# Fitting an antibody to the strands and loops of RaiA

How can an antibody cover exposed hydrophobic side chains while still satisfying the charges and backbone groups beside them? That is the problem at this site on the ribosome-associated translation inhibitor RaiA from Sinomicrobium, where every polar group stripped of water needs a new partner.

The target sequence is: MKTDVHFVKLNTSKRIEDLTVKKIDTLTKKFDWVIKADVFFKQDPSSDGKGKICEIHLSVPGPEIFASSDKTSFEASLAETLDSIRKQLNKRKQQLNPR

The starting antibody Fv is: VH: QVQLVQSGAEVKKPGSSVKVSCKASGGTSDNIILSWVRQAPGQGLEWMGWIITKSGLTNYAQKFQGRVIITADESSNTAYMELNSLKSEDTAVYYCAKMTFFTPVGGGGGNEQALSIWGQGTMVTVSS VL: DIVLTQTPLSLPVSLGDQASISCRSSQSLDDYNGNNSLHWYLQKPGQSPKLLIYKASNLASGVPDRFSGSGSGTDFTLKISRVEAEDLGVYFCSQNVDFPLLTFGAGTKLELK

Backbone model:
């Protein structure tokens, strides 16, 4: 499964990229129907002391799985976004394997 | 650009089975979602099922559940659709089609999914 | 199950006419991300279907800008500003919101008067 990490109008960070790929690979190990992941890190200077945005798009059968978080650090945004992605993955799994 | 090339036309008797192949060429061995869609003469398009080629996970339309088997051979980049217990109403052109995920540039939108690449079709005629 | 109803089923035109084709869904096609998972295909005589428009309004690669798509929720429209001979054929709408199912409308045949 391919994970592309994008830094939108930001300097790249190998540390954040490696962390993101590792976390997504771990999360998606038991969901072998995930086709690819696209992750976007953005900064919004007009946010209330936040503005470190993480977006994750998973290409899956059916509608995409998407989440976004806006926190004070990219690490915090990544963690919250991944939690939302996990919940959606579990729901989609039930739809792919109905009882 | 990826191309989907299907096996040739077949003439079958009622009660027999057919297995149509769909080979992906001109691309990499990517994990893809491949759908099978049929079209009876003068009729519309009817979705039969899909497969995720690397995992082998399938889903079938209820109408075909129990009669259709969709498989993939990752080593040859070839998918197969087998339809059992053929009847005259199974006379149709059978298409394979690849789902494309259109990633938004720069983020800020959703991936789009559509059947973007279609095989040339395989005519299956069921007659006694 | 989501039912897609296309109107008209047959649309006779002269070259150069404007054309408008409707697809109505029995349920909303909005996903949770604000996308409309409604797509349009053209099948020319003797050919495989080809993708024209994805997600209601986005033109596929190589599709001329005389084609446009619009709509949201349950009501979608494909328009051709000036019909050319290469545009003749059957137009199908499709949806994949009713996962894992994928369904098609019955088609609209665009043909010369």
């Amino acid at each position: 499964m391919k994970t592309d990490v994008h830094f939108v109008k930001l300097n790249t960070s190998k540390r954040i990229e490696d962390l993101t790929v590792k976390k997504i690979d771990t999360l998606t190990k038991k969901f072998d129907w995930v086709i690819k992941a696209d992750v976007f890190f953005k900064q919004d200077p007009s946010s209330d002391g936040k503005g470190k945005i993480c977006e994750i798009h998973l290409s899956v059968p059916g509608p995409e799985i998407f989440a976004s978080s806006d926190k004070t650090s990219f690490e915090a945004s990544l963690a919250e976004t991944l939690d939302s992605i996990r919940k959606q993955l579990n729901k989609r799994k039930q739809q792919l394997n109905p009882r | 650009q990826v191309q989907l090339v299907q096996s040739g036309a077949e003439v079958k008797k009622p009660g027999s089975s057919v297995k149509v192949s769909c080979k992906a060429s001109g691309g990499t061995s990517d994990n893809i979602i491949l759908s099978w869609v049929r079209q009876a003469p003068g009729q519309g398009l009817e979705w039969m099922g899909w497969i995720i080629t690397k995992s082998g996970l399938t889903n079938y339309a209820q109408k075909f559940q129990g009669r259709v088997i969709i498989t993939a051979d990752e080593s040859s980049n070839t998918a197969y659709m087998e339809l059992n217990s053929l009847k005259s109403e199974d006379t149709a052109v059978y298409y394979c089609a690849k789902m494309t995920f259109f990633t938004p540039v720069g983020g800020g939108g959703g991936n789009e999914q559509a059947l973007s690449i279609w095989g040339q079709g395989t005519m299956v005629t069921v007659s006694s | 199950d989501i039912v897609l109803t296309q109107t008209p089923l047959s649309l006779p035109v002269s070259l150069g006419d404007q054309a408008s084709i409707s697809c109505r869904s029995s349920q909303s096609l909005d996903d949770y991300n604000g996308n409309n998972s409604l797509h349009w295909y053209l099948q020319k005589p003797g050919q495989s279907p080809k993708l024209l428009i994805y997600k209601a309004s986005n033109l596929a690669s190589g599709v001329p800008d005389r084609f446009s798509g619009s709509g949201s929720g349950t009501d979608f429209t494909l328009k051709i500003s000036r019909v050319e001979a290469e545009d003749l054929g059957v137009y199908f709408c499709s949806q994949n919101v009713d996962f894992p199912l994928l369904t098609f409308g019955a088609g609209t045949k665009l043909e010369l008067k």

All structures and binding outcomes here are computational predictions, untested by experiment. Numbering runs sequentially along each chain. Antibody residues carry VH or VL, and all others belong to the target.

At the start, VH CDR-H1 and CDR-H2 cover Trp33, Ile35 and Pro61. CDR-H3 reaches the strands bearing Lys36 and Ser59, while VL meets the loop from Pro61 to Glu64 and the helix bearing Leu96. Each mutant is built on and compared with the current lead, initially this design.

## Serine in place of VH Asn111

VH Asn111, in CDR-H3, hydrogen-bonds to Ser59 and, through its backbone, to Glu64. With serine, the binder is expected to bind more tightly, and this mutant becomes the current lead. Serine gives up Ser59 but keeps the backbone bond, adding packing and another hydrogen bond with Glu64. Its short hydroxyl side chain probably fits well beside the carboxylate.

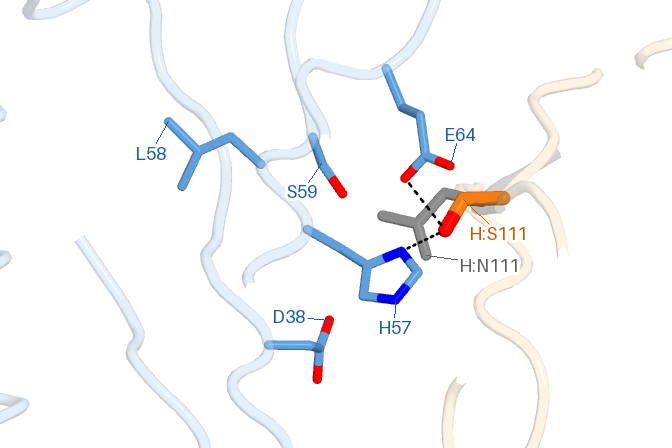
Serine in place of VH Asn111 near Ser59 and Glu64, with the old side chain gray, the new one orange and target residues blue. In every panel, a dashed line is a polar contact in that particular model; some don't hold up in repeat predictions, and the text doesn't count them.

## Asparagine in place of VH Gln113

VH Gln113 hydrogen-bonds to the Gly62 backbone. Asparagine leaves the antibody a weaker predicted binder. The shorter amide bonds to both the Val60 and Gly62 backbones, but hydrogen bonds elsewhere to Asp32, Glu55 and Glu64 disappear. Those losses may outweigh the local gain.

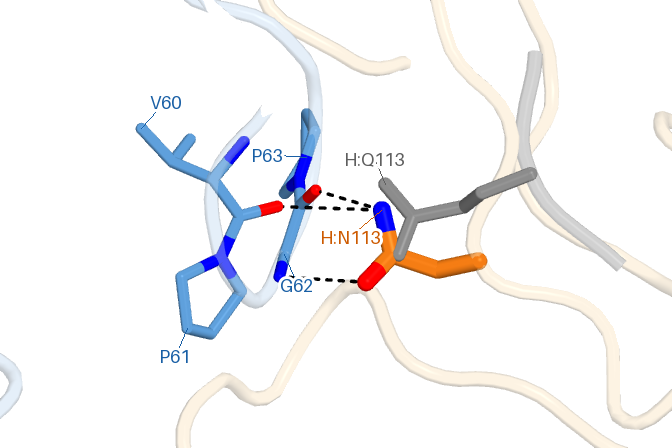
Asparagine in place of VH Gln113, beside Val60, Pro61 and Gly62.

## Histidine in place of VH Phe101

VH Phe101, in CDR-H3, packs against Ile35, Ser59 and Val60. In the histidine mutant, the modelled hold on the target is weaker. Histidine touches Lys36 and hydrogen-bonds to Ser59 but leaves Ile35 and Val60. A smaller, more polar ring probably covers this patch less well.

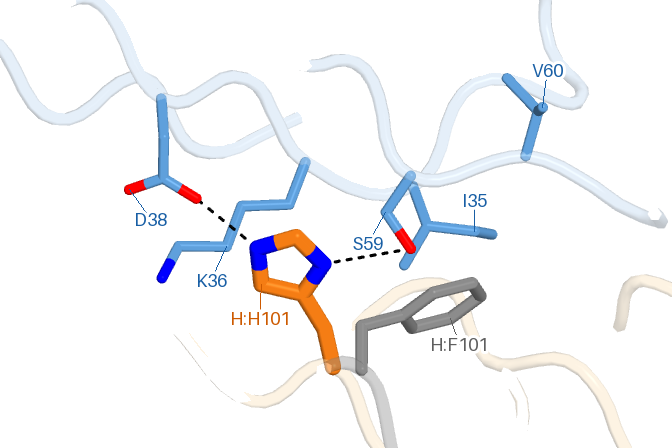
Histidine in place of VH Phe101, with Ile35, Lys36, Ser59 and Val60.

## Leucine in place of VL Phe99

VL Phe99, in CDR-L3, rests on Pro61, Gly62, Arg92 and Leu96. With leucine, the binder is expected to bind about as tightly, so the lead stays. Leucine keeps Gly62 and Arg92 and trades the others for Gln95, suggesting that the ring is dispensable.

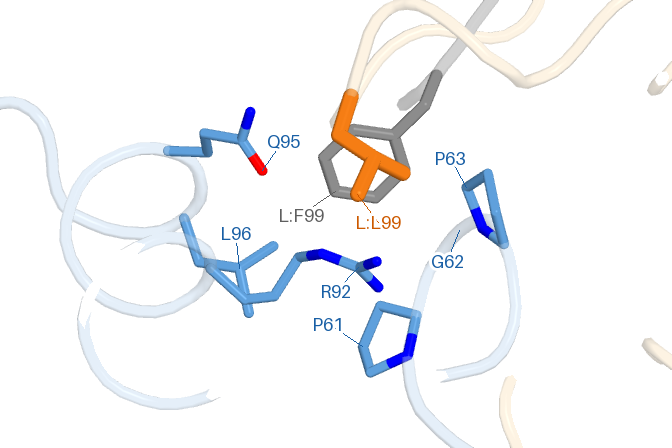
Leucine in place of VL Phe99, near Gly62, Arg92 and Gln95.

## Lysine in place of VH Gly108

The backbone of VH Gly108 hydrogen-bonds to Glu55. Lysine makes the antibody a weaker binder in the prediction. It finds no lasting contact, and one VH Ser111 bond to Glu64 also goes. Glycine may permit a loop shape that lysine resists.

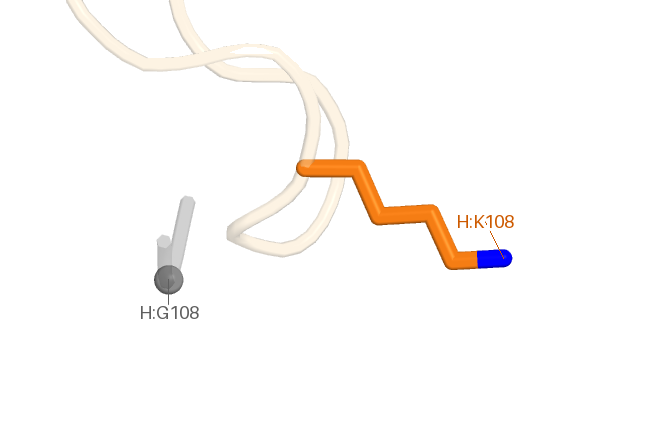
Lysine in place of VH Gly108, with the old binder overlaid on the new pose and no target residue near enough to draw.

## Arginine in place of VH Phe101, lysine in place of VH Gly106

VH Phe101 covers Ile35, Ser59 and Val60, while VH Gly106 grazes Val8, Phe40 and Lys42. In this mutant, the computed hold is far weaker. Arginine forms a salt bridge with Asp38 but sits near positive Lys36 and abandons Ile35 and Val60. Lysine remains peripheral. Repulsion and lost packing are plausible causes, though neither substitution is tested alone.

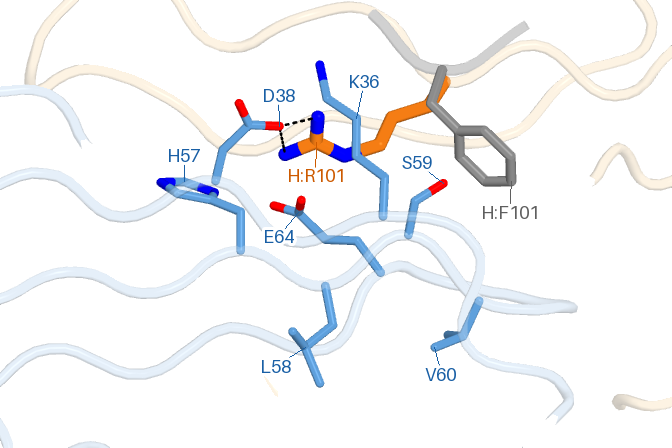
Arginine in place of VH Phe101, with Lys36, Asp38 and Ser59.

## Leucine in place of VH Ile32, tyrosine in place of VH Phe101

VH Ile32, in CDR-H1, only brushes Ile35, which VH Phe101 covers along with Ser59 and Val60. With both substitutions, the binder is expected to bind less tightly. Tyrosine retains the packing and bonds to the Val60 backbone, but leucine makes no stable contact. CDR-H3 loses backbone bonds to Glu55 and Glu64, which may explain the decline without showing which substitution is responsible.

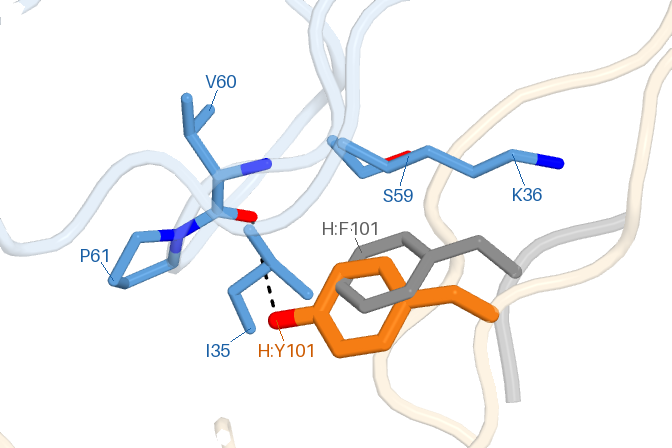
Tyrosine in place of VH Phe101, near Ile35, Ser59 and Val60.

## Alanine in place of VL Phe99

The VL Phe99 ring spans Pro61, Gly62, Arg92 and Leu96. Alanine leaves the antibody a stronger predicted binder and is carried forward. It touches only Pro61, but VL Asp31 now reaches Pro63, and VL Pro100 replaces VH Leu57 against Leu96. Removing bulk, which leucine largely retains, may let neighbouring residues settle better.

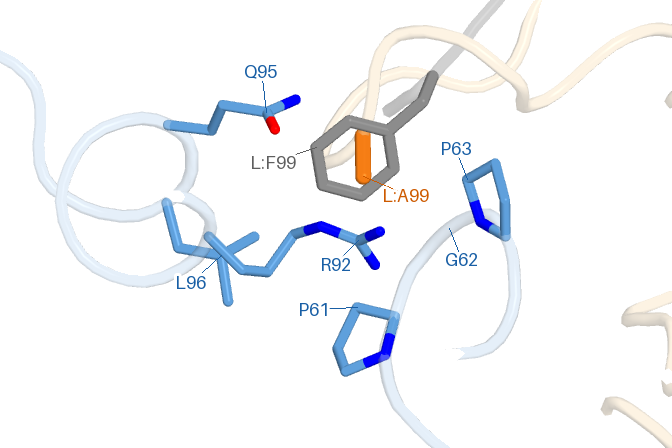
Alanine in place of VL Phe99, near Pro61, Arg92 and Leu96.

## Methionine in place of VH Ile52, glutamate in place of VH Val105

VH Ile52, in CDR-H2, packs on Trp33 and Ile35, and VH Val105 skims Phe40. In this mutant, the predicted hold is weaker. Methionine keeps both partners, glutamate finds no consistent one, and VH Trp50 replaces VL Pro100 against Leu96. These small shifts do not clearly explain the result.

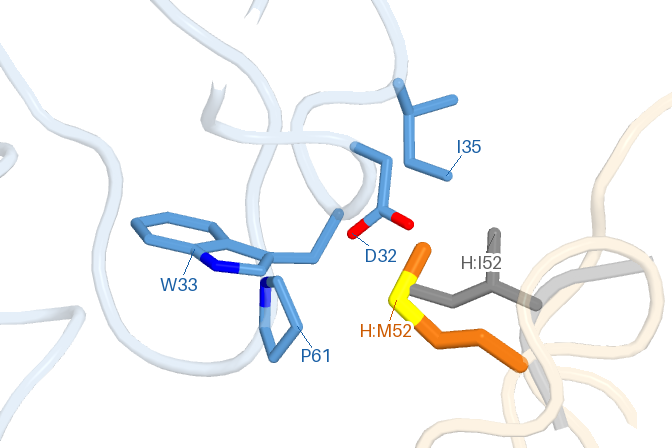
Methionine in place of VH Ile52, beside Trp33 and Ile35.

## Tyrosine in place of VH Phe101

VH Phe101 still lies on Ile35, Ser59 and Val60. With tyrosine alone, the binder is expected to bind about as tightly, and phenylalanine stays. Tyrosine keeps Ser59 and exchanges the other packing for a bond to the Val60 backbone, so a large aromatic ring seems acceptable either way. This casts suspicion on the earlier leucine in place of VH Ile32, although the lead has since changed.

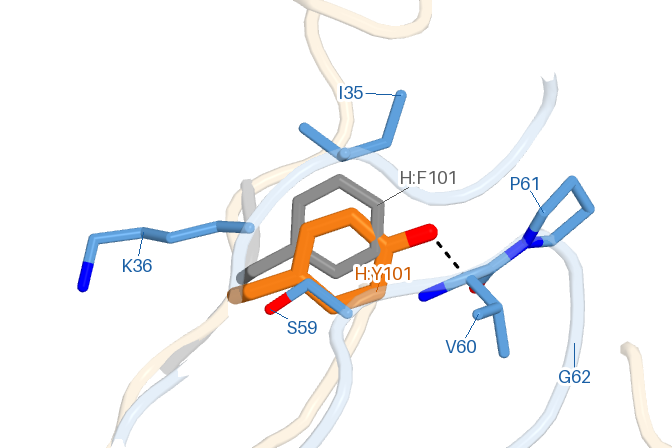
Tyrosine in place of VH Phe101, with Ser59, Val60 and Pro61.

## Serine in place of VH Gly110

VH Gly110 lies at the edge of Glu64. Serine leaves the antibody about as good a binder in the model and is not kept. It packs against Glu64, and the VL Ala99 backbone bonds to Gln95, apparently for little net gain.

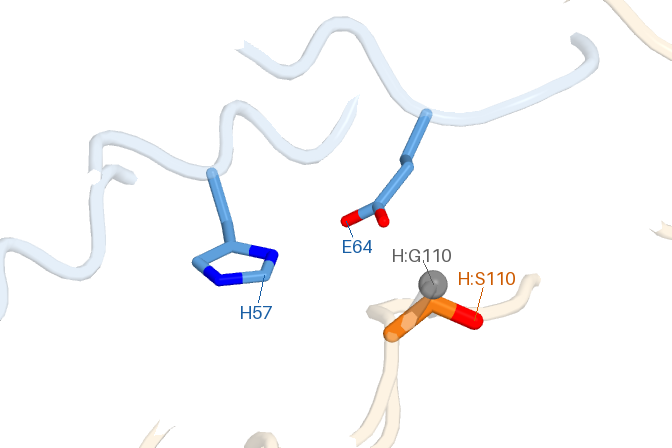
Serine in place of VH Gly110, near His57 and Glu64.

## Tyrosine in place of VL Ser37

VL Ser37, in CDR-L1, hardly reaches Pro63. In the tyrosine mutant, the predicted hold is stronger, making it the current lead. Tyrosine packs on Pro63 and hydrogen-bonds to the Glu64 backbone, while VH Ser111 loses one bond to Glu64. Aromatic rings pair well with proline, and this one probably fills a gap that serine cannot span.

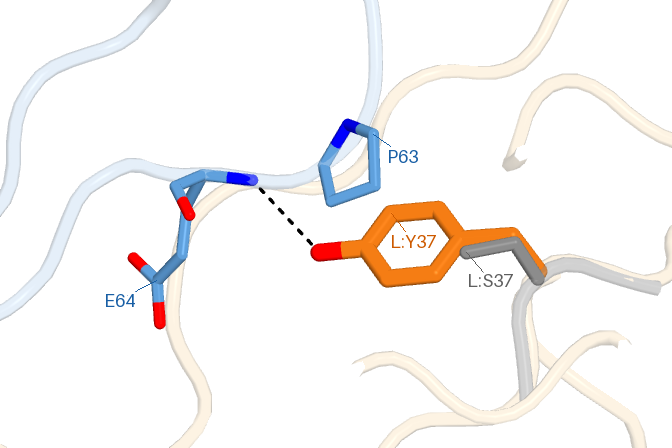
Tyrosine in place of VL Ser37, beside Pro63 and Glu64.

## Tryptophan in place of VH Phe102, aspartate in place of VH Gly107

VH Phe102 grazes Lys36, and the VH Gly107 backbone bonds to His57. With this pair, the binder is expected to bind about as tightly, so neither is adopted. Tryptophan stays marginal, aspartate loses His57, and VH Gln113 shifts from Val60 and Gly62 to Glu64. The contacts do not explain why these losses cost so little.

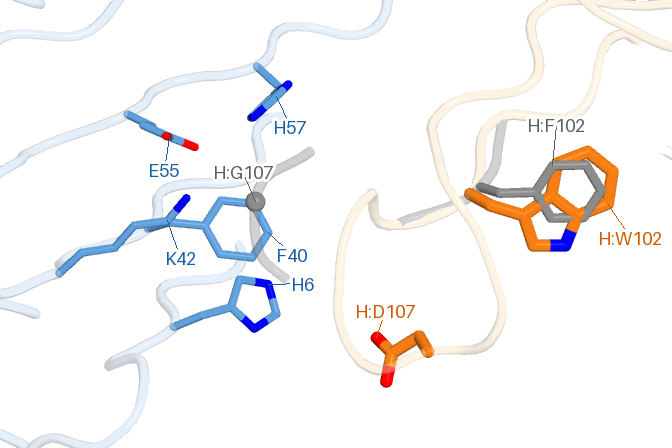
Tryptophan in place of VH Phe102 and aspartate in place of VH Gly107, with Phe40, Glu55 and His57.

## Lysine in place of VH Ile52, arginine in place of VH Thr103

VH Ile52 now contacts Trp33, Ile35 and Pro61, while VH Thr103 lightly touches His6, Lys36 and Asp38. The pair leaves the antibody a far weaker predicted binder. Arginine forms salt bridges with Asp38 and Glu64, while lysine loses Pro61 and places a charge against Trp33 and Ile35. Burying that charge may cost more than the bridges return, but either substitution could be responsible.

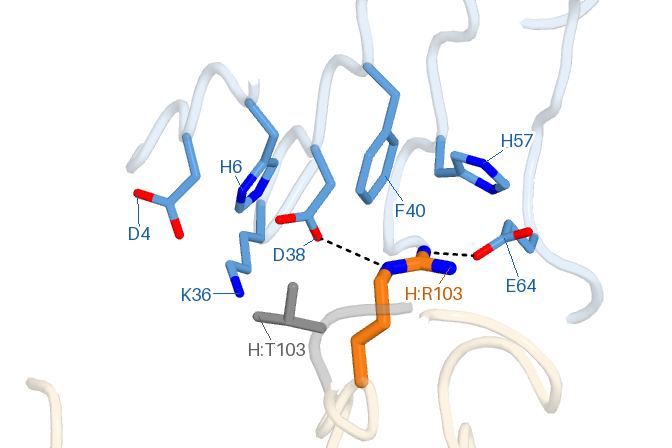
Arginine in place of VH Thr103, with Asp38, His57 and Glu64.

## Lysine in place of VH Asn31, asparagine in place of VH Gln113

VH Asn31, in CDR-H1, brushes Val34 and Ile35, and VH Gln113 bonds to the Val60 and Gly62 backbones. In this mutant, the modelled hold is stronger, and both substitutions join the lead. Lysine bonds to the Asp32 and Val34 backbones and packs on Ile35, while asparagine keeps only the Gly62 bond. Lysine's reach is a plausible source of the gain, since asparagine alone did worse on an earlier lead, but no mutant isolates it.

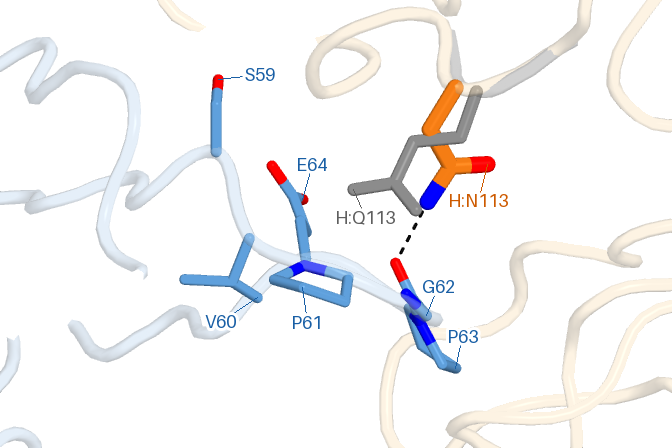
Asparagine in place of VH Gln113, near Val60, Gly62 and Glu64.

## Methionine in place of VH Leu57, arginine in place of VH Gly109

VH Leu57, in CDR-H2, packs on Trp33, and VH Gly109 has no persistent partner. With both substitutions, the binder is expected to bind about as tightly, and the lead stands. Methionine adds Leu96, arginine only grazes His57, and VH Ile52 loses Pro61. The gain and loss may cancel.

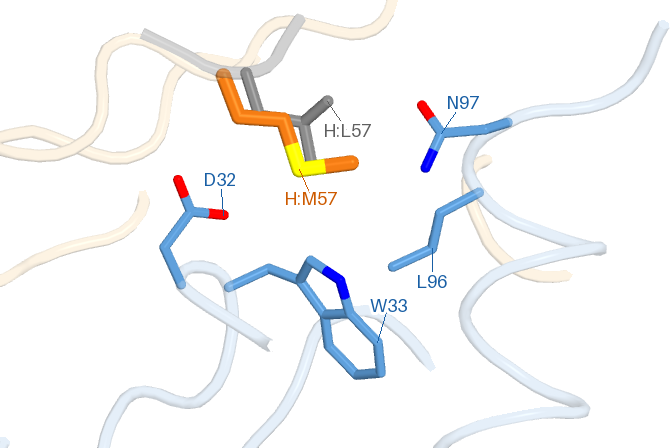
Methionine in place of VH Leu57, with Trp33 and Leu96.

## What this target asks of a binder

The best design carries VH Lys31, VH Ser111, VH Asn113, VL Tyr37 and VL Ala99. It is predicted to bind far better than the starting antibody, with a confidently modelled interface.

Its sequence is: VH: QVQLVQSGAEVKKPGSSVKVSCKASGGTSDKIILSWVRQAPGQGLEWMGWIITKSGLTNYAQKFQGRVIITADESSNTAYMELNSLKSEDTAVYYCAKMTFFTPVGGGGGSENALSIWGQGTMVTVSS VL: DIVLTQTPLSLPVSLGDQASISCRSSQSLDDYNGNNYLHWYLQKPGQSPKLLIYKASNLASGVPDRFSGSGSGTDFTLKISRVEAEDLGVYFCSQNVDAPLLTFGAGTKLELK

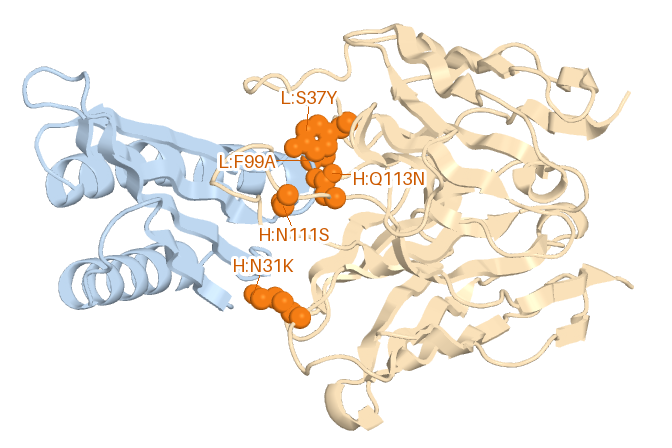
The whole final complex, with the target pale blue, the binder pale orange and side chains that differ from the start as orange spheres.

The predictions favor hydrophobic cover for Trp33, Ile35, Pro61 and Leu96, supplied by VH Ile33, VH Trp50, VH Ile52 and VH Leu57, together with a large aromatic ring at VH 101. They also favor tyrosine at VL 37 against Pro63, a small side chain at VL 99, and serine at VH 111, which in the best design bonds to Ser59 and Glu64. VH Lys31 and VH Asn113 address exposed target backbone, but are supported only as a pair.

The predictions argue against histidine at VH 101 and lysine at VH 108. They also discourage positive charge at VH 52 or VH 101, although that evidence comes from double mutants. Both of those mutants gain salt bridges yet are predicted to bind far worse, so judge each new contact against what the rest of the interface gives up.